Antibody Fv variants against the exodeoxyribonuclease 7 small subunit

The target is the exodeoxyribonuclease 7 small subunit from Bradyrhizobium sp.

Target sequence: MADNTVADVKKLSFERAIEELESIVKRLEDGKVPLEESVTIYERGEALKRRCEELLRQAEARVEKITTDASGRATGTAPLDVQ

Starting Fv: VH: QVQLVQSGAEVKKPGSSVKVSCKASGGTSSDLAAHWVRQAPGQGLEWMGGISTYYDTTDYNQRFKGRVTITADESTSTAYMELSSLRSEDTAVYYCARRGLGGLSPSVMDYWGQGTLVTVSS VL: DIVMTQTPLSLSVTPGQPASISCRSSQSSPPLDILVRRHWYLQKPGQSPQLLIYFVKIRASGVPDRFSGSGSGTDFTLKISRVEAEDVGVYYCMQKYLGTYTFGQGTKLEIK

Modelled complex:
Amino acid sequence: MADNTVADVKKLSFERAIEELESIVKRLEDGKVPLEESVTIYERGEALKRRCEELLRQAEARVEKITTDASGRATGTAPLDVQ
Amino acid sequence: QVQLVQSGAEVKKPGSSVKVSCKASGGTSSDLAAHWVRQAPGQGLEWMGGISTYYDTTDYNQRFKGRVTITADESTSTAYMELSSLRSEDTAVYYCARRGLGGLSPSVMDYWGQGTLVTVSS
Amino acid sequence: DIVMTQTPLSLSVTPGQPASISCRSSQSSPPLDILVRRHWYLQKPGQSPQLLIYFVKIRASGVPDRFSGSGSGTDFTLKISRVEAEDVGVYYCMQKYLGTYTFGQGTKLEIK
């Protein structure tokens, strides 16, 4: 029970988090979630959503920082970190 | 660098099937996420379907009404697309597109094959 | 059925001038905004498509900073601050929502 909670979500790459979130939403829309799993799957879905949003915000901040550097020069770009 | 090499051009008769392969060379993720996109002469891009071996999912564009089958072989890093019941309207260049190493989302098609011309004529 | 509508469908631009291409998704208010992912592709003459911008505004590796993306809701835009001859080709927006990928009809950019 504890090992299937949301604790590991903080370690997920964007790729893994968004794919799992999509899978959860598809399962919920298809009505394929047993009642006994409902609370757990909604909690995990919310954690995955937050993780995806945070990683995207970080990637967006890096892009804007590089393009608007106070020196007026581009210093390079970093791709979205998705492990 | 990742390169995607597709099988060669084919000429097919209406009603037959075609199977196009797409092999990655260079480093790719053990997760194979591959998509098939076609382009009829003078037309735009049309997504046909995709596969993710990590999630064991396959998604299809409903416009093909079950005529498309997409499979993958992770051991050879090869994806396949089979289109059945060919019509003259299926004459197009068929591209494979894949997520490369470095962890972009599978929704991001950052590597593209050279395209495979399939001509359907009697 | 999701439709991606690009405007304009054709653009003729003097080198050094800006260009702007808009894309509108028929996908209304998704349950979670993060589930909708939107990208731009460029197909140069005689070439395979290539990724230009992903997640609305993040430039792909090797893409010059004269390319930028923006947008929210159903609308998103690609801008080129100063068009160069190498920018000719057909620009496609694309949206992924759950298991469905939809391209726009394309915008042909030419140098006049």

All structures and binding effects described here are computed, and none has been measured.

1. The first design is light Y54W + G99E (numbering is sequential along each chain, and Fv residues are marked heavy or light). Light Y54, in the framework, has no stable target contact, while light G99 in CDR-L3 just grazes target K26. Predicted binding is unchanged, so the starting Fv remains the parent, the best design so far. The tryptophan reaches target A59, but the Fv settles differently and loses the salt bridges from heavy D31 to target R16 and heavy D59 to target K26. These changes may offset one another.

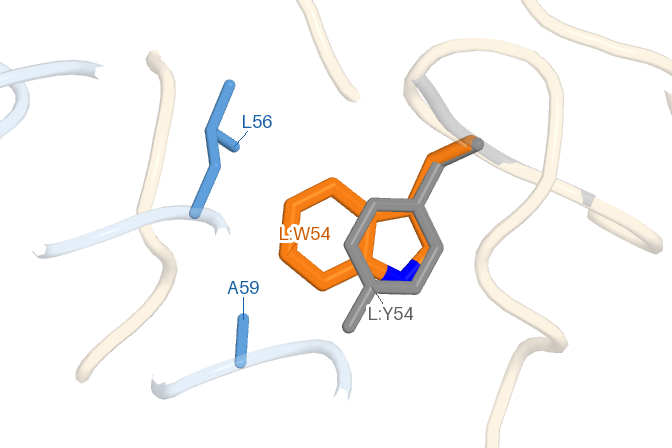
Light Y54W near target L56 and A59, with the old side chain in gray, the new one in orange and target residues in blue. Dashes in these pictures mark polar contacts in a single prediction; some don't hold up in repeat predictions, and the text doesn't count them.

2. Light K57H + R59T replaces two basic CDR-L2 residues, the first lying against target E60 and the second brushing target T67. There is no predicted gain or loss, and the parent stays. The histidine only skims E60, and the threonine has no lasting contact. Neither positive charge seems essential in this parent.

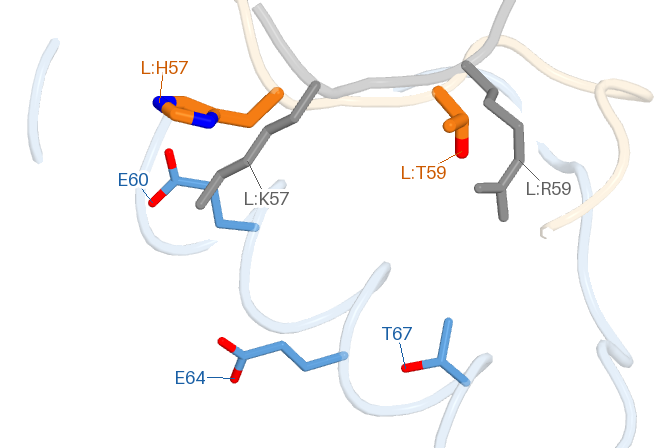
Light K57H + R59T with target E60, E64 and T67.

3. Heavy D31M replaces the CDR-H1 aspartate that forms a salt bridge with target R16. Predicted binding holds level, and the edit is dropped. Methionine finds no partner, while heavy Y55 and L101 pick up target E15. The bridge may be worth little, as is common for exposed ion pairs, or the new contacts may compensate.

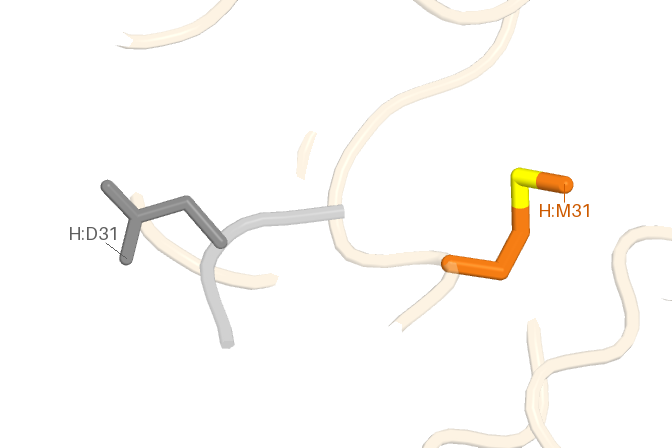
Heavy D31M, with the old Fv overlaid on the new pose and no target residue close enough to draw.

4. Heavy Y55F removes the hydroxyl from a CDR-H2 tyrosine that rests on target E19 and hydrogen-bonds to the backbone of target R16 and E20. The prediction is about the same, so the parent is retained. Phenylalanine lies against R16 and E19, suggesting that the hydrogen bonds add little beyond what a plain ring provides.

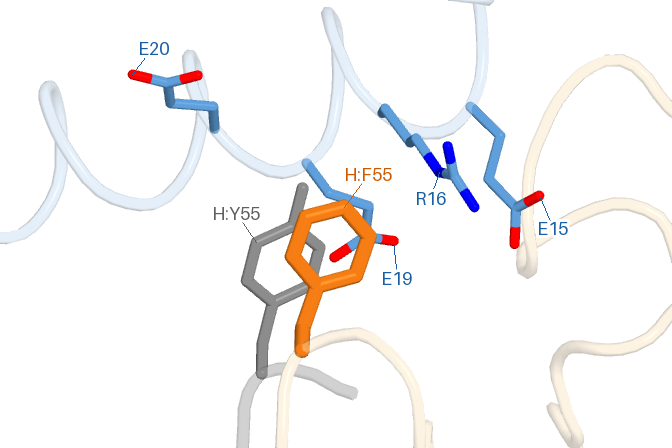
Heavy Y55F with target E15, R16, E19 and E20.

5. Light R37Q changes a CDR-L1 arginine that leans on target I18 and pairs with target E22. This edit is predicted to strengthen binding, and the design becomes the parent. Glutamine makes only glancing contact with target F14, I18 and E22. Elsewhere, heavy L104 gains contact with target F14, and heavy D59 loses its bridge to target K26. A smaller, neutral side chain may be easier to bury beside hydrophobic F14 and I18, particularly as light K96 already offers E22 a countercharge.

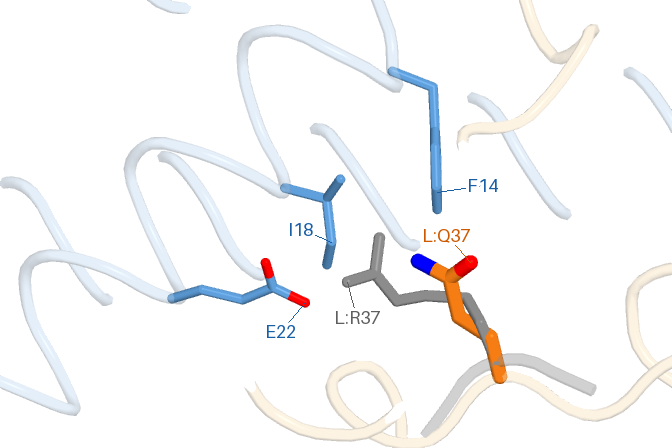
Light R37Q with target F14, I18 and E22.

6. Light S61Y puts a large aromatic in place of a CDR-L2 serine that lightly touches target T77. The result is a predicted tie, and serine stays. Tyrosine spreads across target T77, A78 and P79. This stretch near the target's C terminus may be too flexible for extra packing to pay.

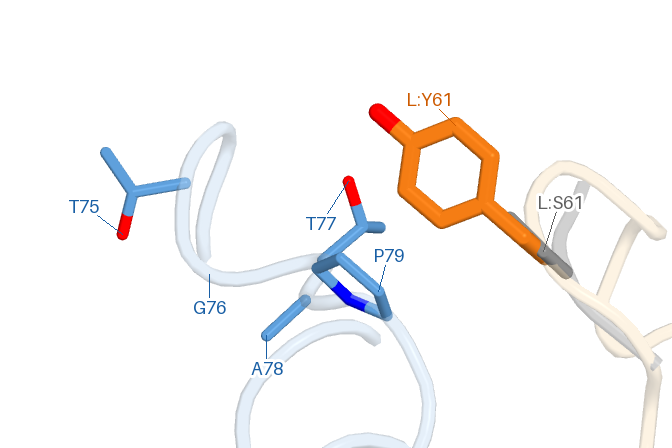
Light S61Y beside target T75 through P79.

7. Heavy S105V alters a CDR-H3 serine with no persistent target contact in the parent. It gives a predicted loss and is discarded. Valine does meet target F14, but light I58 loses target E60, and light R59 loses a hydrogen bond to target T67. The branched side chain may disturb how the loop sits, costing more than its hydrophobic contact returns.

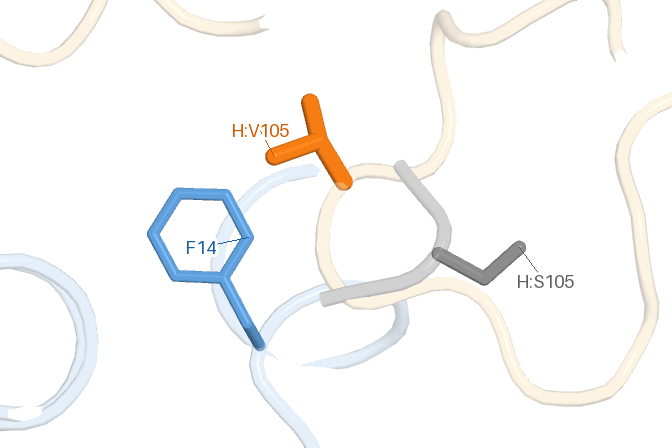
Heavy S105V at target F14, with the old Fv overlaid on the new pose.

8. Heavy Y54D + light K57N changes a CDR-H2 tyrosine lying against target R16 and the lysine beside target E60. The predicted loss is large, and the parent stands. Asparagine keeps the E60 contact, but aspartate hardly reaches R16 despite its complementary charge. The Fv repositions, separating heavy D31 from target R16, heavy L104 from target F14 and light I34 from target I18. Losing the ring is a plausible cause, since light K57 tolerates replacement in design 2, but neither edit is tested alone.

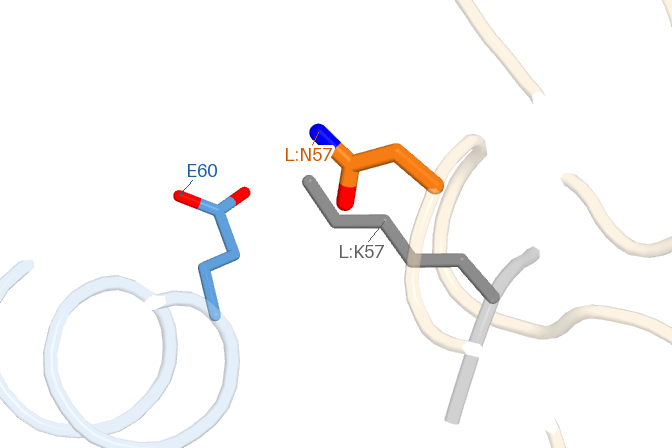
Light K57N with target E60.

9. Heavy L104M swaps a CDR-H3 leucine nestled among target F14, L56 and L80. Binding is predicted to stay much the same, so leucine is kept. Methionine instead meets target L55, V82 and Q83, with a backbone hydrogen bond to Q83, while heavy R99 loses its bridge to target E15. This looks like an even trade between sets of contacts.

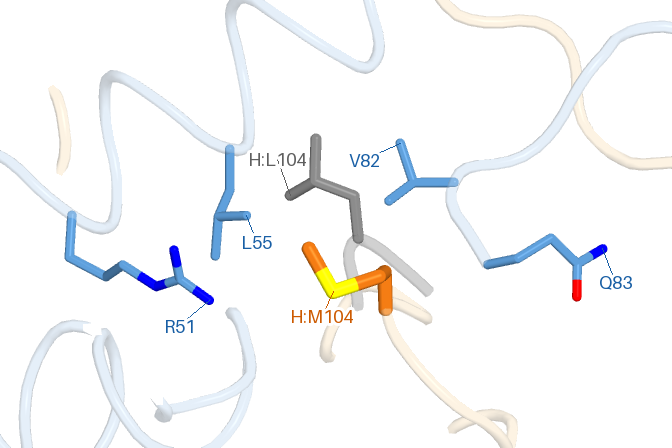
Heavy L104M with target R51, L55, V82 and Q83, with the old Fv overlaid on the new pose.

10. Heavy D110Y replaces an aspartate at the base of CDR-H3 that makes no regular contact with the target. A predicted gain makes this the new parent. Tyrosine has no regular contact either, but the binding orientation changes and heavy S107 comes against target F14. Direct contacts do not explain the gain, which may arise from how the loop is supported.

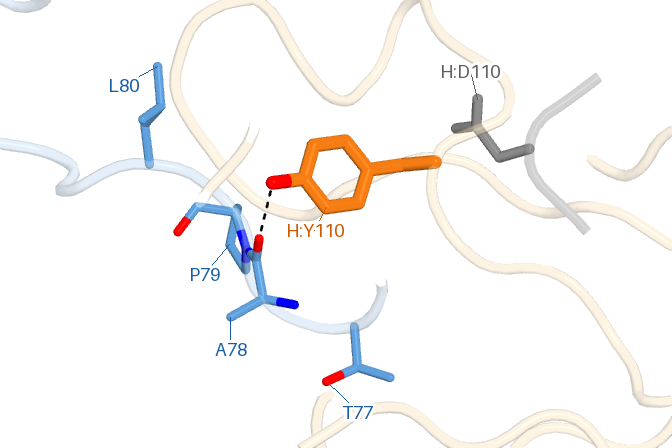
Heavy D110Y with target T77, A78, P79 and L80.

11. Light Y54L + I58V edits the framework tyrosine, still without a settled contact, and a CDR-L2 isoleucine touching target A59 and V63. Predicted binding is comparable, and neither edit carries forward. Leucine grazes target L80, while valine keeps A59 and V63 and adds target E60 and L80. The Fv also moves, and heavy R99 loses its bridge to target E15, possibly cancelling any benefit.

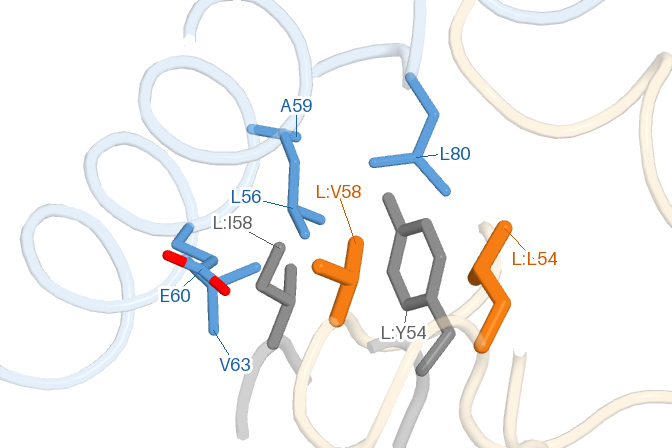
Light Y54L + I58V with target L56, A59, E60, V63 and L80.

12. Next is heavy Y55F + P106A. The tyrosine contacts target R16 and E19 and hydrogen-bonds to the R16 backbone, while the CDR-H3 proline sits against target E15. The pair is predicted to strengthen binding slightly and is carried into the parent. Both new residues preserve the packing, and heavy R99 gains a salt bridge to target E19 while moving clear of positively charged target R16. Better charge pairing may explain the result. Heavy Y55F alone is neutral in design 4, but that parent differs, so the credit cannot safely go to heavy P106A.

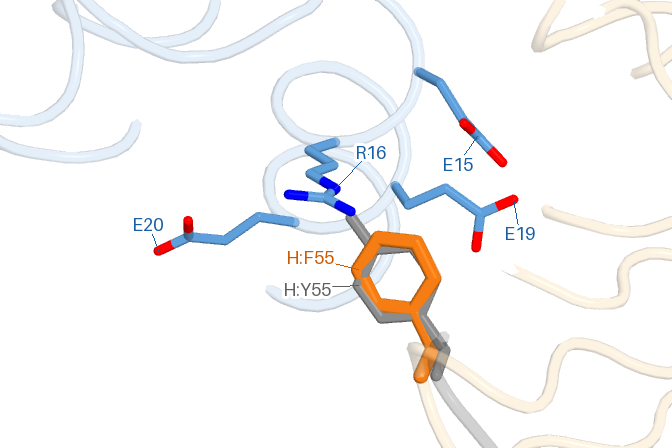
Heavy Y55F with target E15, R16, E19 and E20.

13. Heavy L101D + light L32N makes two leucines polar. The first, in CDR-H3, has no consistent contact, and the second, in CDR-L1, touches target L21 and K49. No clear change is predicted, and the parent is kept. Neither new side chain engages the target, so the light L32 contact appears dispensable, though a new backbone hydrogen bond between heavy G103 and target V82 may compensate.

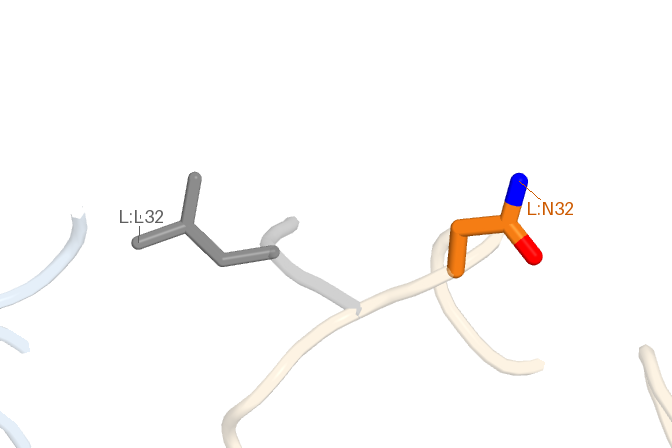
Light L32N, with the old Fv overlaid on the new pose and no target residue close enough to draw.

14. Heavy F55N exchanges the ring covering target R16 and E19 for a small amide. The design is predicted to match the parent, which stays. Asparagine sits clear of the target, and heavy D31 and Y54 let go of R16. However, heavy S52 and T53 now hydrogen-bond to E19, suggesting that CDR-H2 has another way to hold this helix.

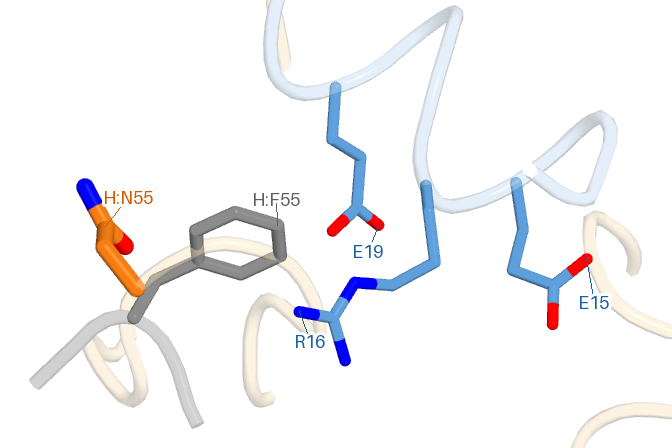
Heavy F55N with target E15, R16 and E19.

15. Light K57S + I58F replaces the lysine that now touches target E60 and pairs with target E64, along with the isoleucine over target A59 and V63. The predicted effect is neutral, and both edits are set aside. Serine loses contact, while phenylalanine covers target L56, A59, E60 and V63. Light F55 gives up L56, so the larger ring may mostly redistribute existing packing.

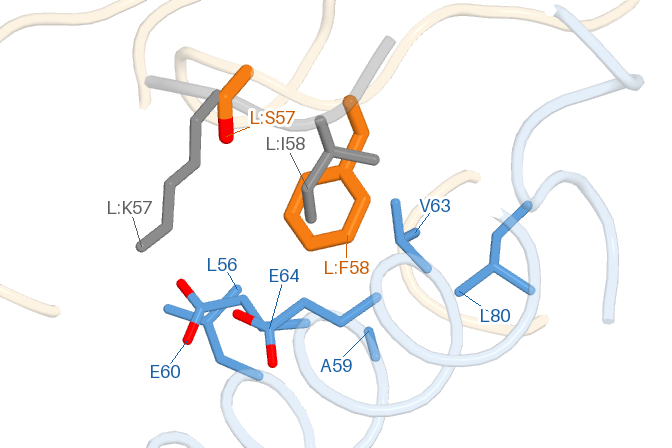
Light K57S + I58F with target L56, A59, E60, V63, E64 and L80.

16. Heavy F55M substitutes a flexible side chain for the ring against target R16 and E19. With neither gain nor loss predicted, phenylalanine remains. Methionine runs along target E19, E20 and S23. The backbones of heavy T53 and Y54 hydrogen-bond to E19, perhaps making up for salt bridges lost by heavy D31 and R99.

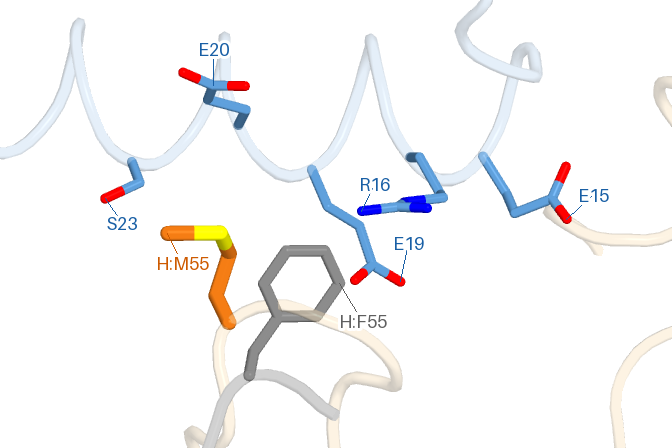
Heavy F55M with target E15, R16, E19, E20 and S23.

17. Heavy F55L + light I34V changes the same ring over target R16 and E19, plus a CDR-L1 isoleucine seated among target I18, C52, E53 and L56. Together they are predicted to weaken binding slightly, so the parent is unchanged. The Fv shifts, with leucine keeping only E19 and valine only I18 and C52. Because heavy position 55 tolerates several other residues, the shorter reach of valine is the likelier cause, though it is not isolated.

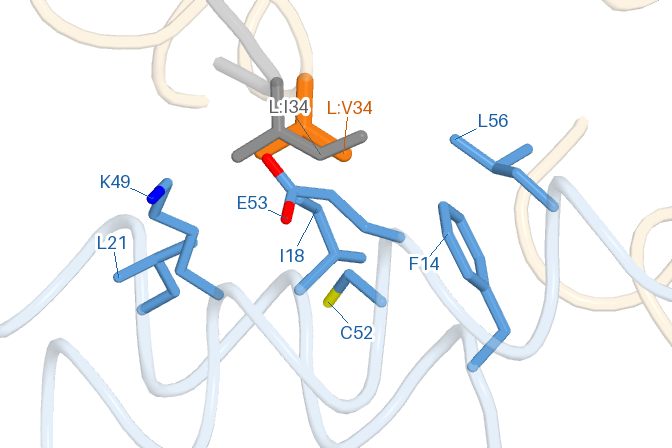
Light I34V with target F14, I18, L21, K49, C52, E53 and L56.

The best overall is design 12, which carries light R37Q + heavy Y55F + heavy P106A + heavy D110Y and shows a large predicted gain over the start.

Final Fv: VH: QVQLVQSGAEVKKPGSSVKVSCKASGGTSSDLAAHWVRQAPGQGLEWMGGISTYFDTTDYNQRFKGRVTITADESTSTAYMELSSLRSEDTAVYYCARRGLGGLSASVMYYWGQGTLVTVSS VL: DIVMTQTPLSLSVTPGQPASISCRSSQSSPPLDILVQRHWYLQKPGQSPQLLIYFVKIRASGVPDRFSGSGSGTDFTLKISRVEAEDVGVYYCMQKYLGTYTFGQGTKLEIK

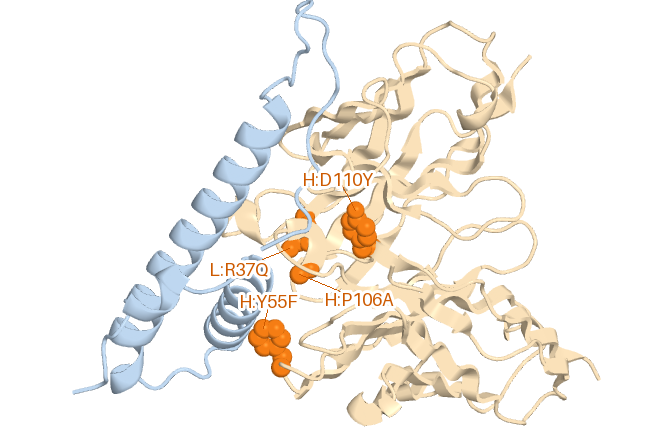
The final complex, with the target in pale blue, the Fv in pale orange and side chains that differ from the start as orange spheres.

The predictions favor hydrophobic coverage of the target's helical face. Heavy L104 and light F55 share target F14 and L56, light I34 reaches from target I18 to L56, and light L35 and L98 cover target V25. Beside this patch, neutral glutamine is preferred to arginine at light 37. Basic residues meet the acidic rim, with heavy R99 pairing with target E15 and E19, and light K96 with target E19 and E22.

In the heavy chain, the favored combination has tyrosine at 54 against target R16, small residues at 105 and 106, and tyrosine rather than aspartate at 110. Heavy 55 accepts aromatic, flexible or polar side chains.

The predictions argue against valine at heavy 105, most strongly against heavy Y54D + light K57N, and mildly against heavy F55L + light I34V. Extra contacts with the target's C-terminal tail bring no predicted gain in these designs.